Client: The target is the DUF2004 domain-containing protein from Massilia, and a 68-residue minibinder is the starting design.
Target sequence: MEKTIPYFGAIDLALPNEYNEAIYSVDGREIDLSLAFFNAFEGEDGITEFSAVKDLDPAVLDRVARFMEELDSKIALAQAACIADFHANGEVRDTYIDHHLSEFSPEELAALIDGTDASLPVEERMLAKLHLCHIGLHPMPDESDGSFAMFDFTFGEDLTNYVVAVKFAEDGTIQSVDVES
Starting binder sequence: DEEIEEILEALEEDSEDTLDLILDFVDSHGVGEGLRRLEKFFFNDGDVPRRVKRRFLKYVSIVRRRLR

Consultant: Every statement here about structure or binding comes from computer prediction, and none of it has been measured.

Client: Trial 1 is R50V + R55H + R64Y, all on helix 4 of the binder. How does it compare with the baseline, meaning the best design so far?

Consultant: It is predicted to bind about as well, so the baseline stays. Binder Arg50 forms salt bridges with target Asp152 and Glu180; Val50 loses both and keeps only the backbone H-bond to Ser181 and packing there. Tyr64 gains contacts with Glu18, Phe38, Ser51 and Ala52, plus an H-bond to the backbone of Phe50. Residue 55 has no steady contact either way. Perhaps the gains at 64 offset the lost charge pairing, but the trial cannot separate them.

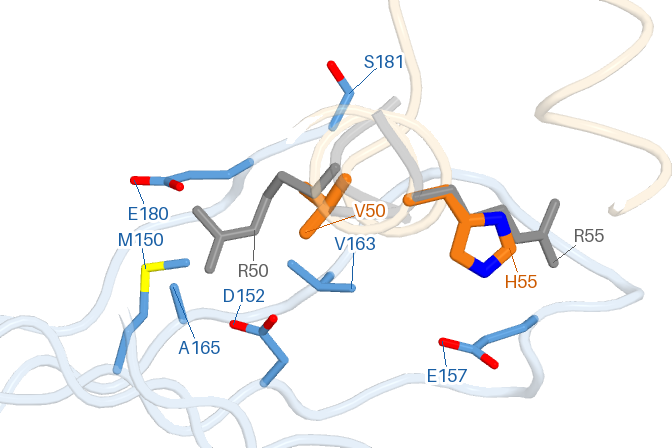
Trial 1, R50V and R55H, drawn with target Asp152, Glu180 and Ser181 (old side chains gray, new orange, target blue). Dashes in these pictures mark polar contacts in a single prediction; the text goes by what most predictions agree on, which may be fewer bonds.

Client: Trial 2 is R54D + R55H + R65F, again on helix 4. What happens?

Consultant: This combination is predicted to bind worse, and the baseline is kept. Arg54 packs on target His134 and pairs with Asp152, whereas Asp54 rests on Tyr19 instead. Phe65 loses Arg65's H-bond and packing at Asn17. The whole binder also shifts, and Lys40 and Asn44 leave Ile47. A likely factor is that Asp54 puts a negative charge where a positive one met an acid.

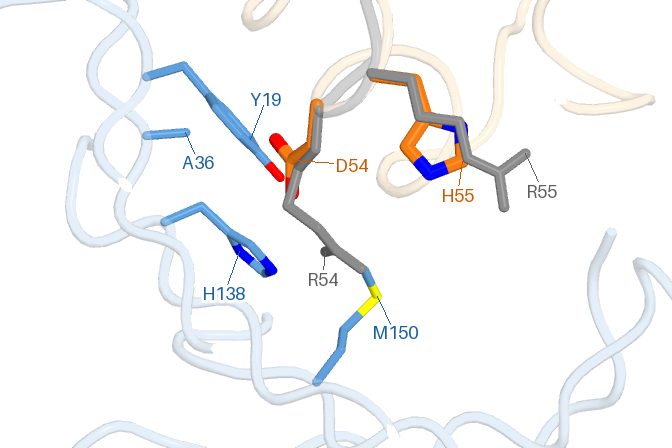
Trial 2, R54D and R55H, with the old binder laid onto the new pose and target Tyr19, His138 and Met150 drawn.

Client: Trial 3 changes position 54 alone: R54N. Does it matter?

Consultant: Yes, R54N is predicted to impair binding, so it is not carried forward. Asn54 gives up His134 and the Asp152 salt bridge and packs on target Tyr19. Arg64 picks up a salt bridge with Glu18, yet that does not rescue the design. Asn has no charge to offer Asp152, which probably explains the loss.

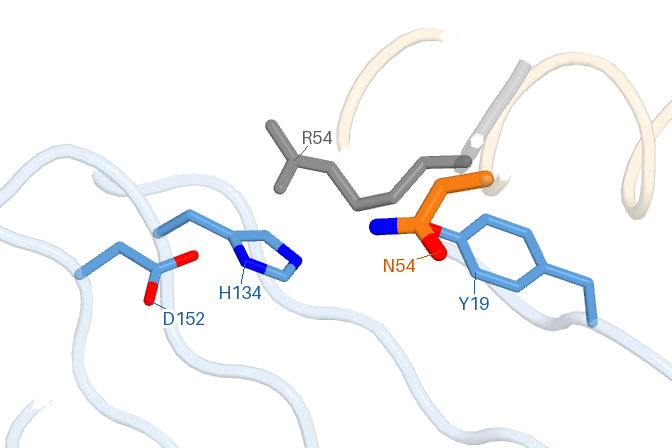
Trial 3, R54N, drawn with target Tyr19, His134 and Asp152.

Client: Trial 4 is R50K + R65Q + R68E, with residue 68 in the loop after helix 4. Where does it land?

Consultant: It is predicted to bind worse than the baseline, which remains in place. Lys50 keeps the salt bridges with target Asp152 and Glu180 and the backbone H-bond to Ser181, and adds packing on Val163. Gln65 keeps an H-bond to Asn17 but not the packing. Glu68 only grazes Leu15, where Arg68 had no steady contact. These contacts do not clearly explain the drop, and no single mutation can be blamed.

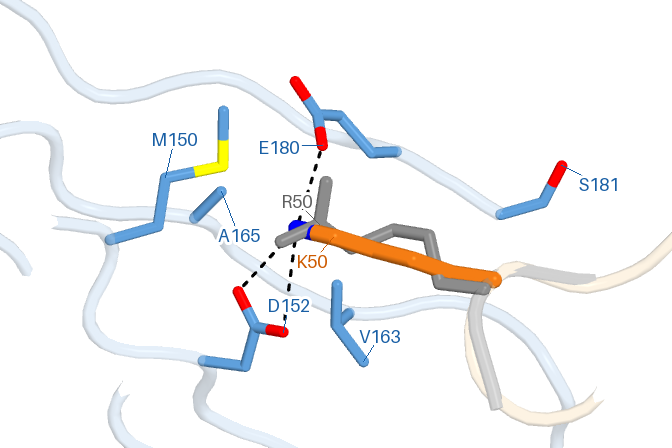
Trial 4, R50K, drawn with target Asp152, Val163, Glu180 and Ser181.

Client: Trial 5 is D47N, in the loop before helix 4. Is there an effect?

Consultant: No real change is predicted, and the baseline stands. Both Asp47 and Asn47 make only light contact with target Ser181. Elsewhere, Arg54 gains a salt bridge with Glu157 while Lys58 loses its own with Glu21. With so little contact at 47, its charge probably counts for little.

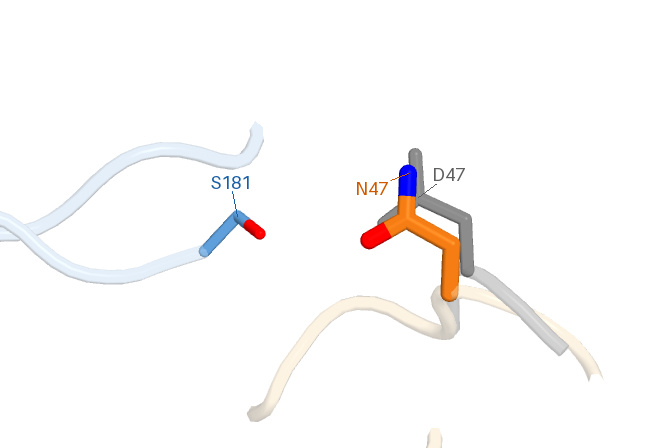
Trial 5, D47N, drawn with target Ser181.

Client: Trial 6 is N44F + V48H + R51H, spanning helix 3, the loop and helix 4. What is the result?

Consultant: The trio is predicted to impair binding, so the baseline is unchanged. Asn44 packs on target Ile47 and Thr48 and H-bonds to the backbone of Thr48; Phe44 packs on Thr48 and Phe50 without that H-bond. His51 keeps contact with Asn161 but loses Arg51's H-bond there and its packing on Glu157. Residue 48 grazes Ser181 before and after. Phe's lack of a polar group may contribute, though the mutations are not isolated.

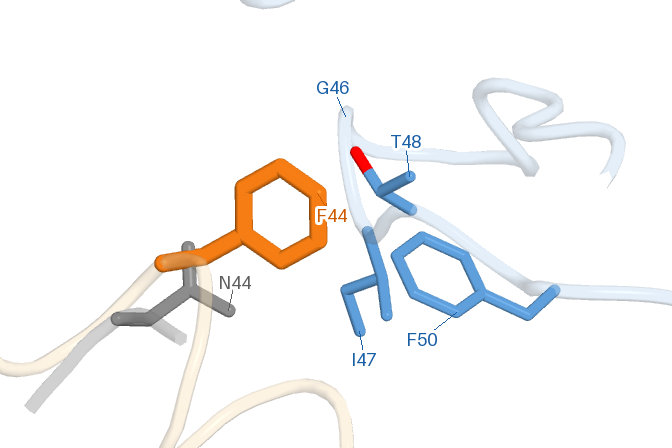
Trial 6, N44F, drawn with target Ile47, Thr48 and Phe50.

Client: Trial 7 is R68V, in the C-terminal loop. How does that do?

Consultant: R68V is predicted to bind worse, and Arg68 stays in the baseline. The contacts offer no explanation: Arg68 has no steady partner, Val68 lightly touches target Leu15, and Arg64 even gains a salt bridge with Glu18.

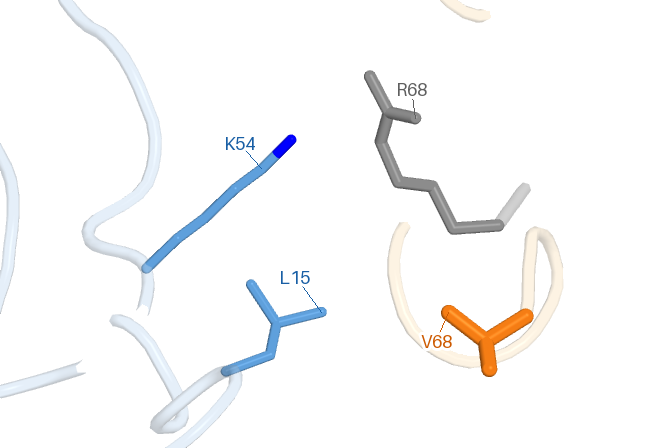
Trial 7, R68V, drawn with target Leu15 and Lys54.

Client: Trial 8 is R50T + R51H + K58F, three positions on helix 4. What does the prediction say?

Consultant: Binding is predicted to be far worse, and the baseline holds. The model finds no placement it trusts, so the new contacts cannot be read. In the baseline, Arg50 pairs with target Asp152 and Glu180, Arg51 packs on Glu157 and H-bonds to Asn161, and Lys58 packs on Tyr19 and pairs with Glu21. Removing positive charge opposite several acids plausibly hurts, but the shares are unknown.

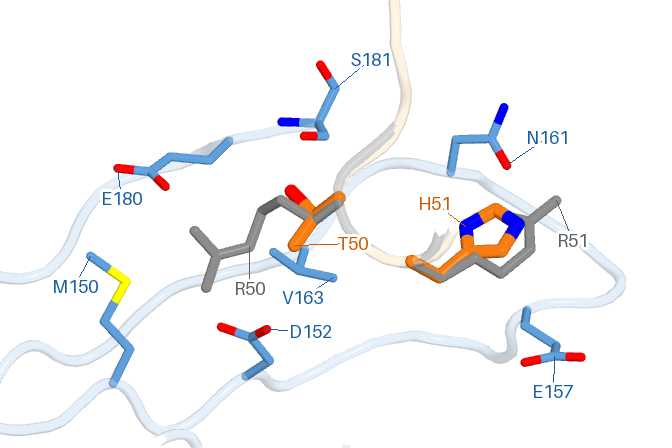
Trial 8, R50T and R51H, with the variant laid onto the earlier design's pose and target Asp152, Glu157, Asn161 and Glu180 drawn.

Client: Trial 9 returns to the loop with D47E. Any difference?

Consultant: It is predicted to bind about equally well, so nothing is carried forward. Asp47 touches target Ser181 lightly, and Glu47 has no steady contact. The charge is the same, and the position seems to contribute little.

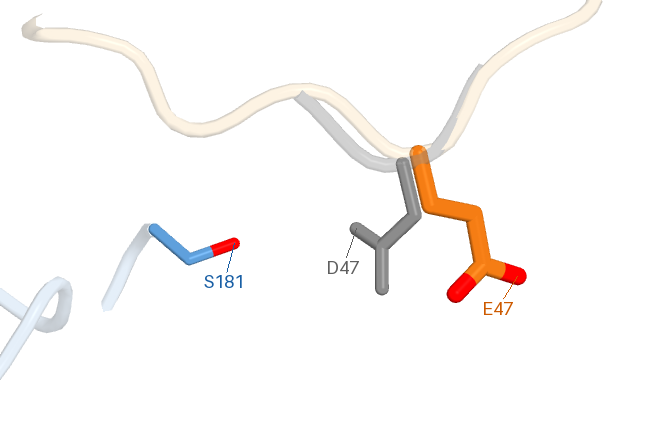
Trial 9, D47E, drawn with target Ser181.

Client: Trial 10 is R64Q on helix 4. How does it fare?

Consultant: Predicted binding is essentially level, and the baseline keeps Arg64. Arg64 lightly touches target Glu18 and Ala52; Gln64 touches those and Phe38, Phe50 and Ser51, just as lightly. Such weak contacts on either side fit the flat result.

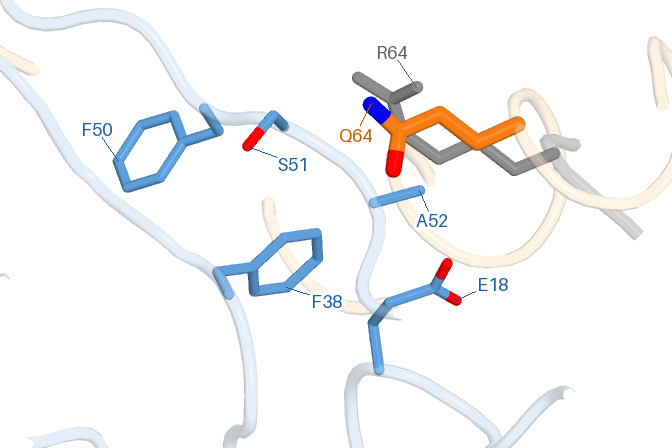
Trial 10, R64Q, drawn with target Glu18, Phe38, Phe50, Ser51 and Ala52.

Client: Trial 11 is E39I on helix 3. What changes?

Consultant: E39I is predicted to improve binding and becomes the new baseline. Glu39 packs on target Phe50, while Ile39 packs on both Thr48 and Phe50. Leu57 now reaches Phe50 as well, although Arg65 loses its packing on Asn17. A nonpolar side chain likely suits the aromatic Phe50 better than a charged one.

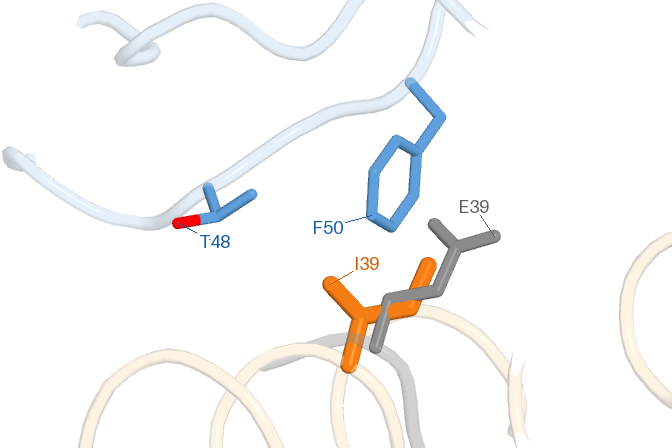
Trial 11, E39I, drawn with target Thr48 and Phe50.

Client: Trial 12 is S61A on helix 4, tested on the Ile39 design. Does it help or hurt?

Consultant: Neither: predicted binding is about the same, so the baseline retains Ser61. Ser61 packs on target Glu18 and Tyr19 and H-bonds to the backbone of both. Ala61 keeps the packing but loses the H-bonds, which suggests they add little overall.

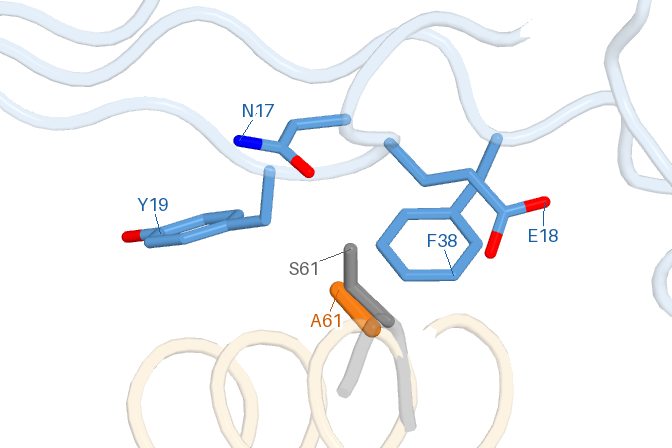
Trial 12, S61A, drawn with target Asn17, Glu18, Tyr19 and Phe38.

Client: Trial 13 is N44R + V60F + S61Y, on helices 3 and 4. What is its outcome?

Consultant: It is predicted to bind far worse, leaving the baseline as it was. Arg44 swaps Asn44's contacts with target Ile47 and Thr48 for a salt bridge with Glu42 and an H-bond to the backbone of Gly46. Residue 60 moves from Phe38 to Phe50. Tyr61 packs only on Glu18, losing Tyr19 and both H-bonds, and Lys58 loses its salt bridge with Glu21. The much larger side chains at 44 and 61 may fit poorly, but the trial does not single one out.

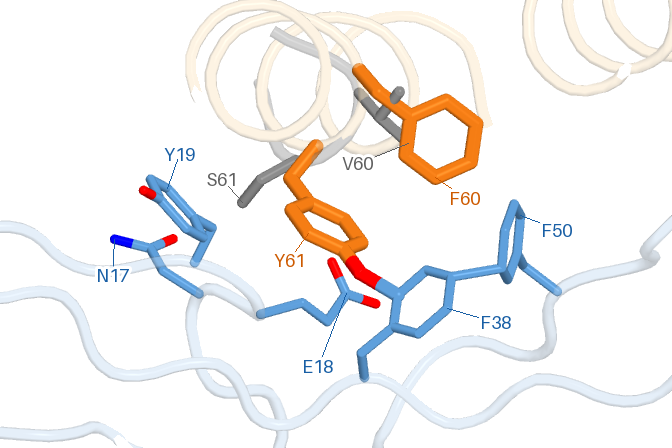
Trial 13, V60F and S61Y, drawn with target Glu18, Tyr19, Phe38 and Phe50.

Client: Trial 14 is F43M + P49I + K58Q, in helix 3, the loop and helix 4. Where does it stand?

Consultant: This set, too, is predicted to bind far worse, and it is dropped. Met43 keeps target Phe50 but loses Thr48. Ile49 keeps Asn161 and adds Ser181. Gln58 packs on Tyr19 and Glu21 and replaces Lys58's salt bridge with an H-bond to Glu21. Neutral Gln cannot form that ionic pair, which may be part of the cost; the rest remains unresolved.

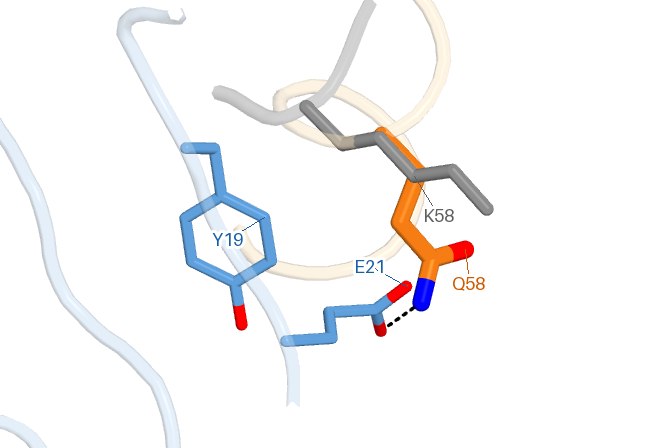
Trial 14, K58Q, drawn with target Tyr19 and Glu21.

Client: Trial 15 is R50F alone. How does the design respond?

Consultant: R50F is predicted to impair binding severely, so Arg50 stays in the baseline. Phe50 of the binder packs on target Phe38, His138 and Met150, but the salt bridges with Asp152 and Glu180 and the backbone H-bond to Ser181 are gone. The binder shifts, and Pro49 loses Asn161. An uncharged ring cannot replace Arg's pairing with two acids, a likely reason for the fall.

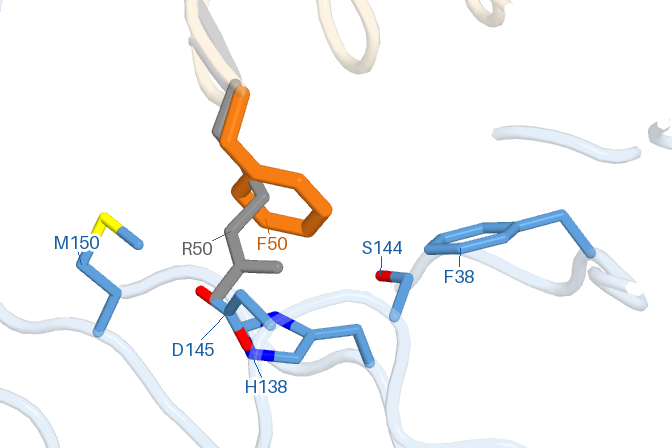
Trial 15, R50F, with the old binder laid onto the new pose and target Phe38, His138 and Met150 drawn.

Client: Trial 16 puts another residue there: R50Y. Is the result similar?

Consultant: It is predicted to bind far worse as well, and the baseline does not move. No reliable placement emerges, so Tyr50's contacts are unknown. Tyr also lacks the positive charge that Arg50 offers target Asp152 and Glu180, which may again matter.

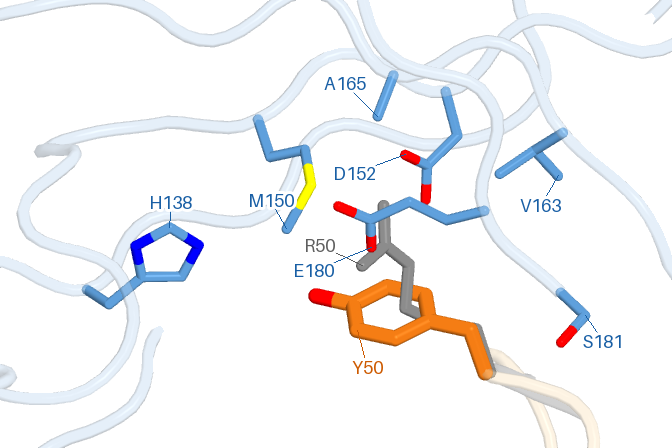
Trial 16, R50Y, drawn with target Asp152, Glu180 and Ser181.

Client: Trial 17 is N44H + V60Y + S61A, on helices 3 and 4. What does it do?

Consultant: It is predicted to bind better, and all three mutations enter the new baseline. His44 keeps Asn44's packing on target Ile47 and its H-bonds to Thr48, side chain and backbone. Tyr60 packs on Phe38 and Phe50, where Val60 reached only Phe38. Ala61 loses the H-bonds but packs on Glu18, Tyr19 and Phe38. Phe43 and Leu57 give up Phe50. Tyr60's added aromatic contact may help, but since only S61A has been tested alone, and was neutral, credit between 44 and 60 stays open.

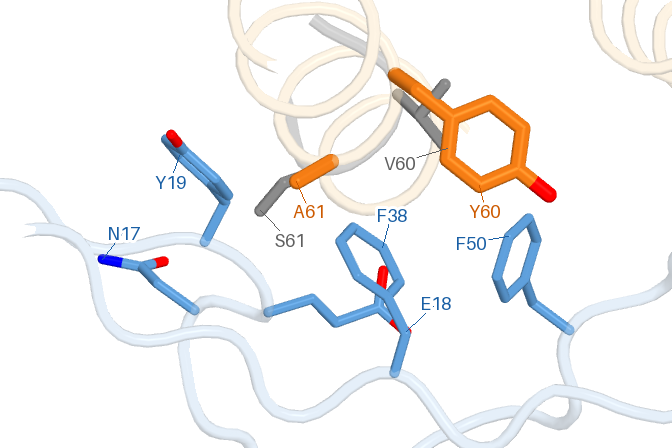
Trial 17, V60Y and S61A, drawn with target Glu18, Tyr19, Phe38 and Phe50.

Client: Trial 18 is P49R + R51K + L57M, in the loop and helix 4. How does it compare?

Consultant: It is predicted to bind worse, so the baseline from trial 17 remains. Arg49 trades packing on target Asn161 for a salt bridge with Asp158. Lys51 still packs on Glu157 but swaps its Asn161 H-bond for a salt bridge with Asp158. Met57 keeps Tyr19 and Phe38 and adds Phe50, while Tyr60 and Ala61 lose Phe38. The new charge pairs evidently do not make up for the changes, and the contacts do not show which mutation costs most.

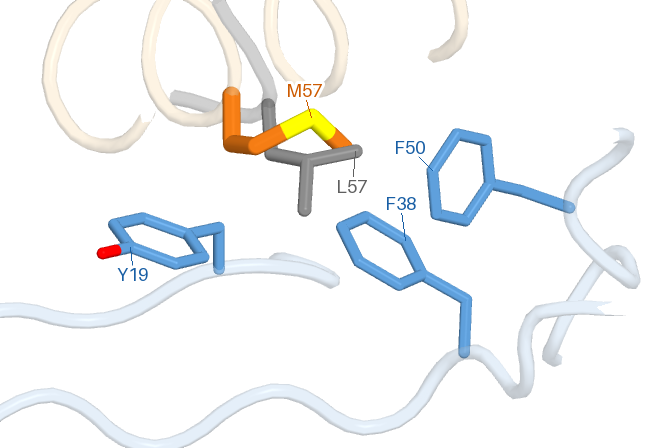
Trial 18, L57M, drawn with target Tyr19, Phe38 and Phe50.

Client: Which design is best overall?

Consultant: The trial 17 design, carrying E39I + N44H + V60Y + S61A, is predicted to bind far better than the start.
Final binder sequence: DEEIEEILEALEEDSEDTLDLILDFVDSHGVGEGLRRLIKFFFHDGDVPRRVKRRFLKYYAIVRRRLR

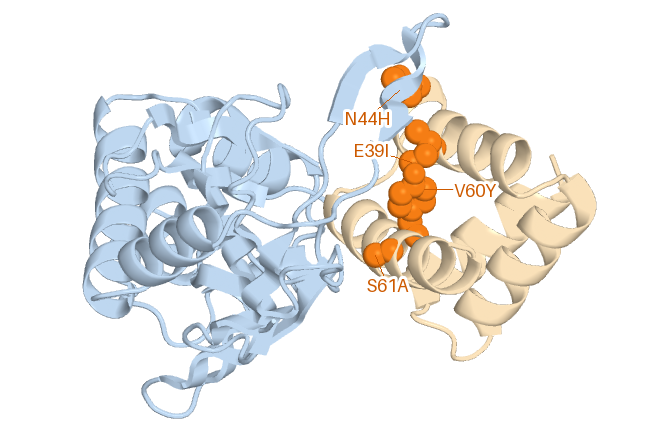
The whole final complex, target pale blue and binder pale orange, with the side chains that differ from the start as orange spheres.

Client: What does this target want from a binder?

Consultant: The predictions favor positive charge on helix 4 facing the target's acids. Arg54, beside Asp152, has the clearest support, since Asn alone is worse there. Arg50 should not become Phe or Tyr; Val passes only alongside R64Y, and Lys is untested alone. Keeping Arg51 and Lys58 is prudent, though their replacements were only tried in combinations.

Around target Phe38, Thr48 and Phe50, the predictions favor nonpolar or aromatic side chains. Ile39 is the one improvement isolated to a single mutation. Tyr60 looks promising, but Phe60 appears only in a much weaker combination. Position 44 seems to want a polar side chain that keeps its H-bonds to Thr48, as Asn and His do; Phe and Arg both occur in weaker sets. Position 61 accepts small Ser or Ala, while Tyr is doubtful.

Positions 47 and 64 tolerate change. Arg68 is best left alone, even though the contacts do not say why.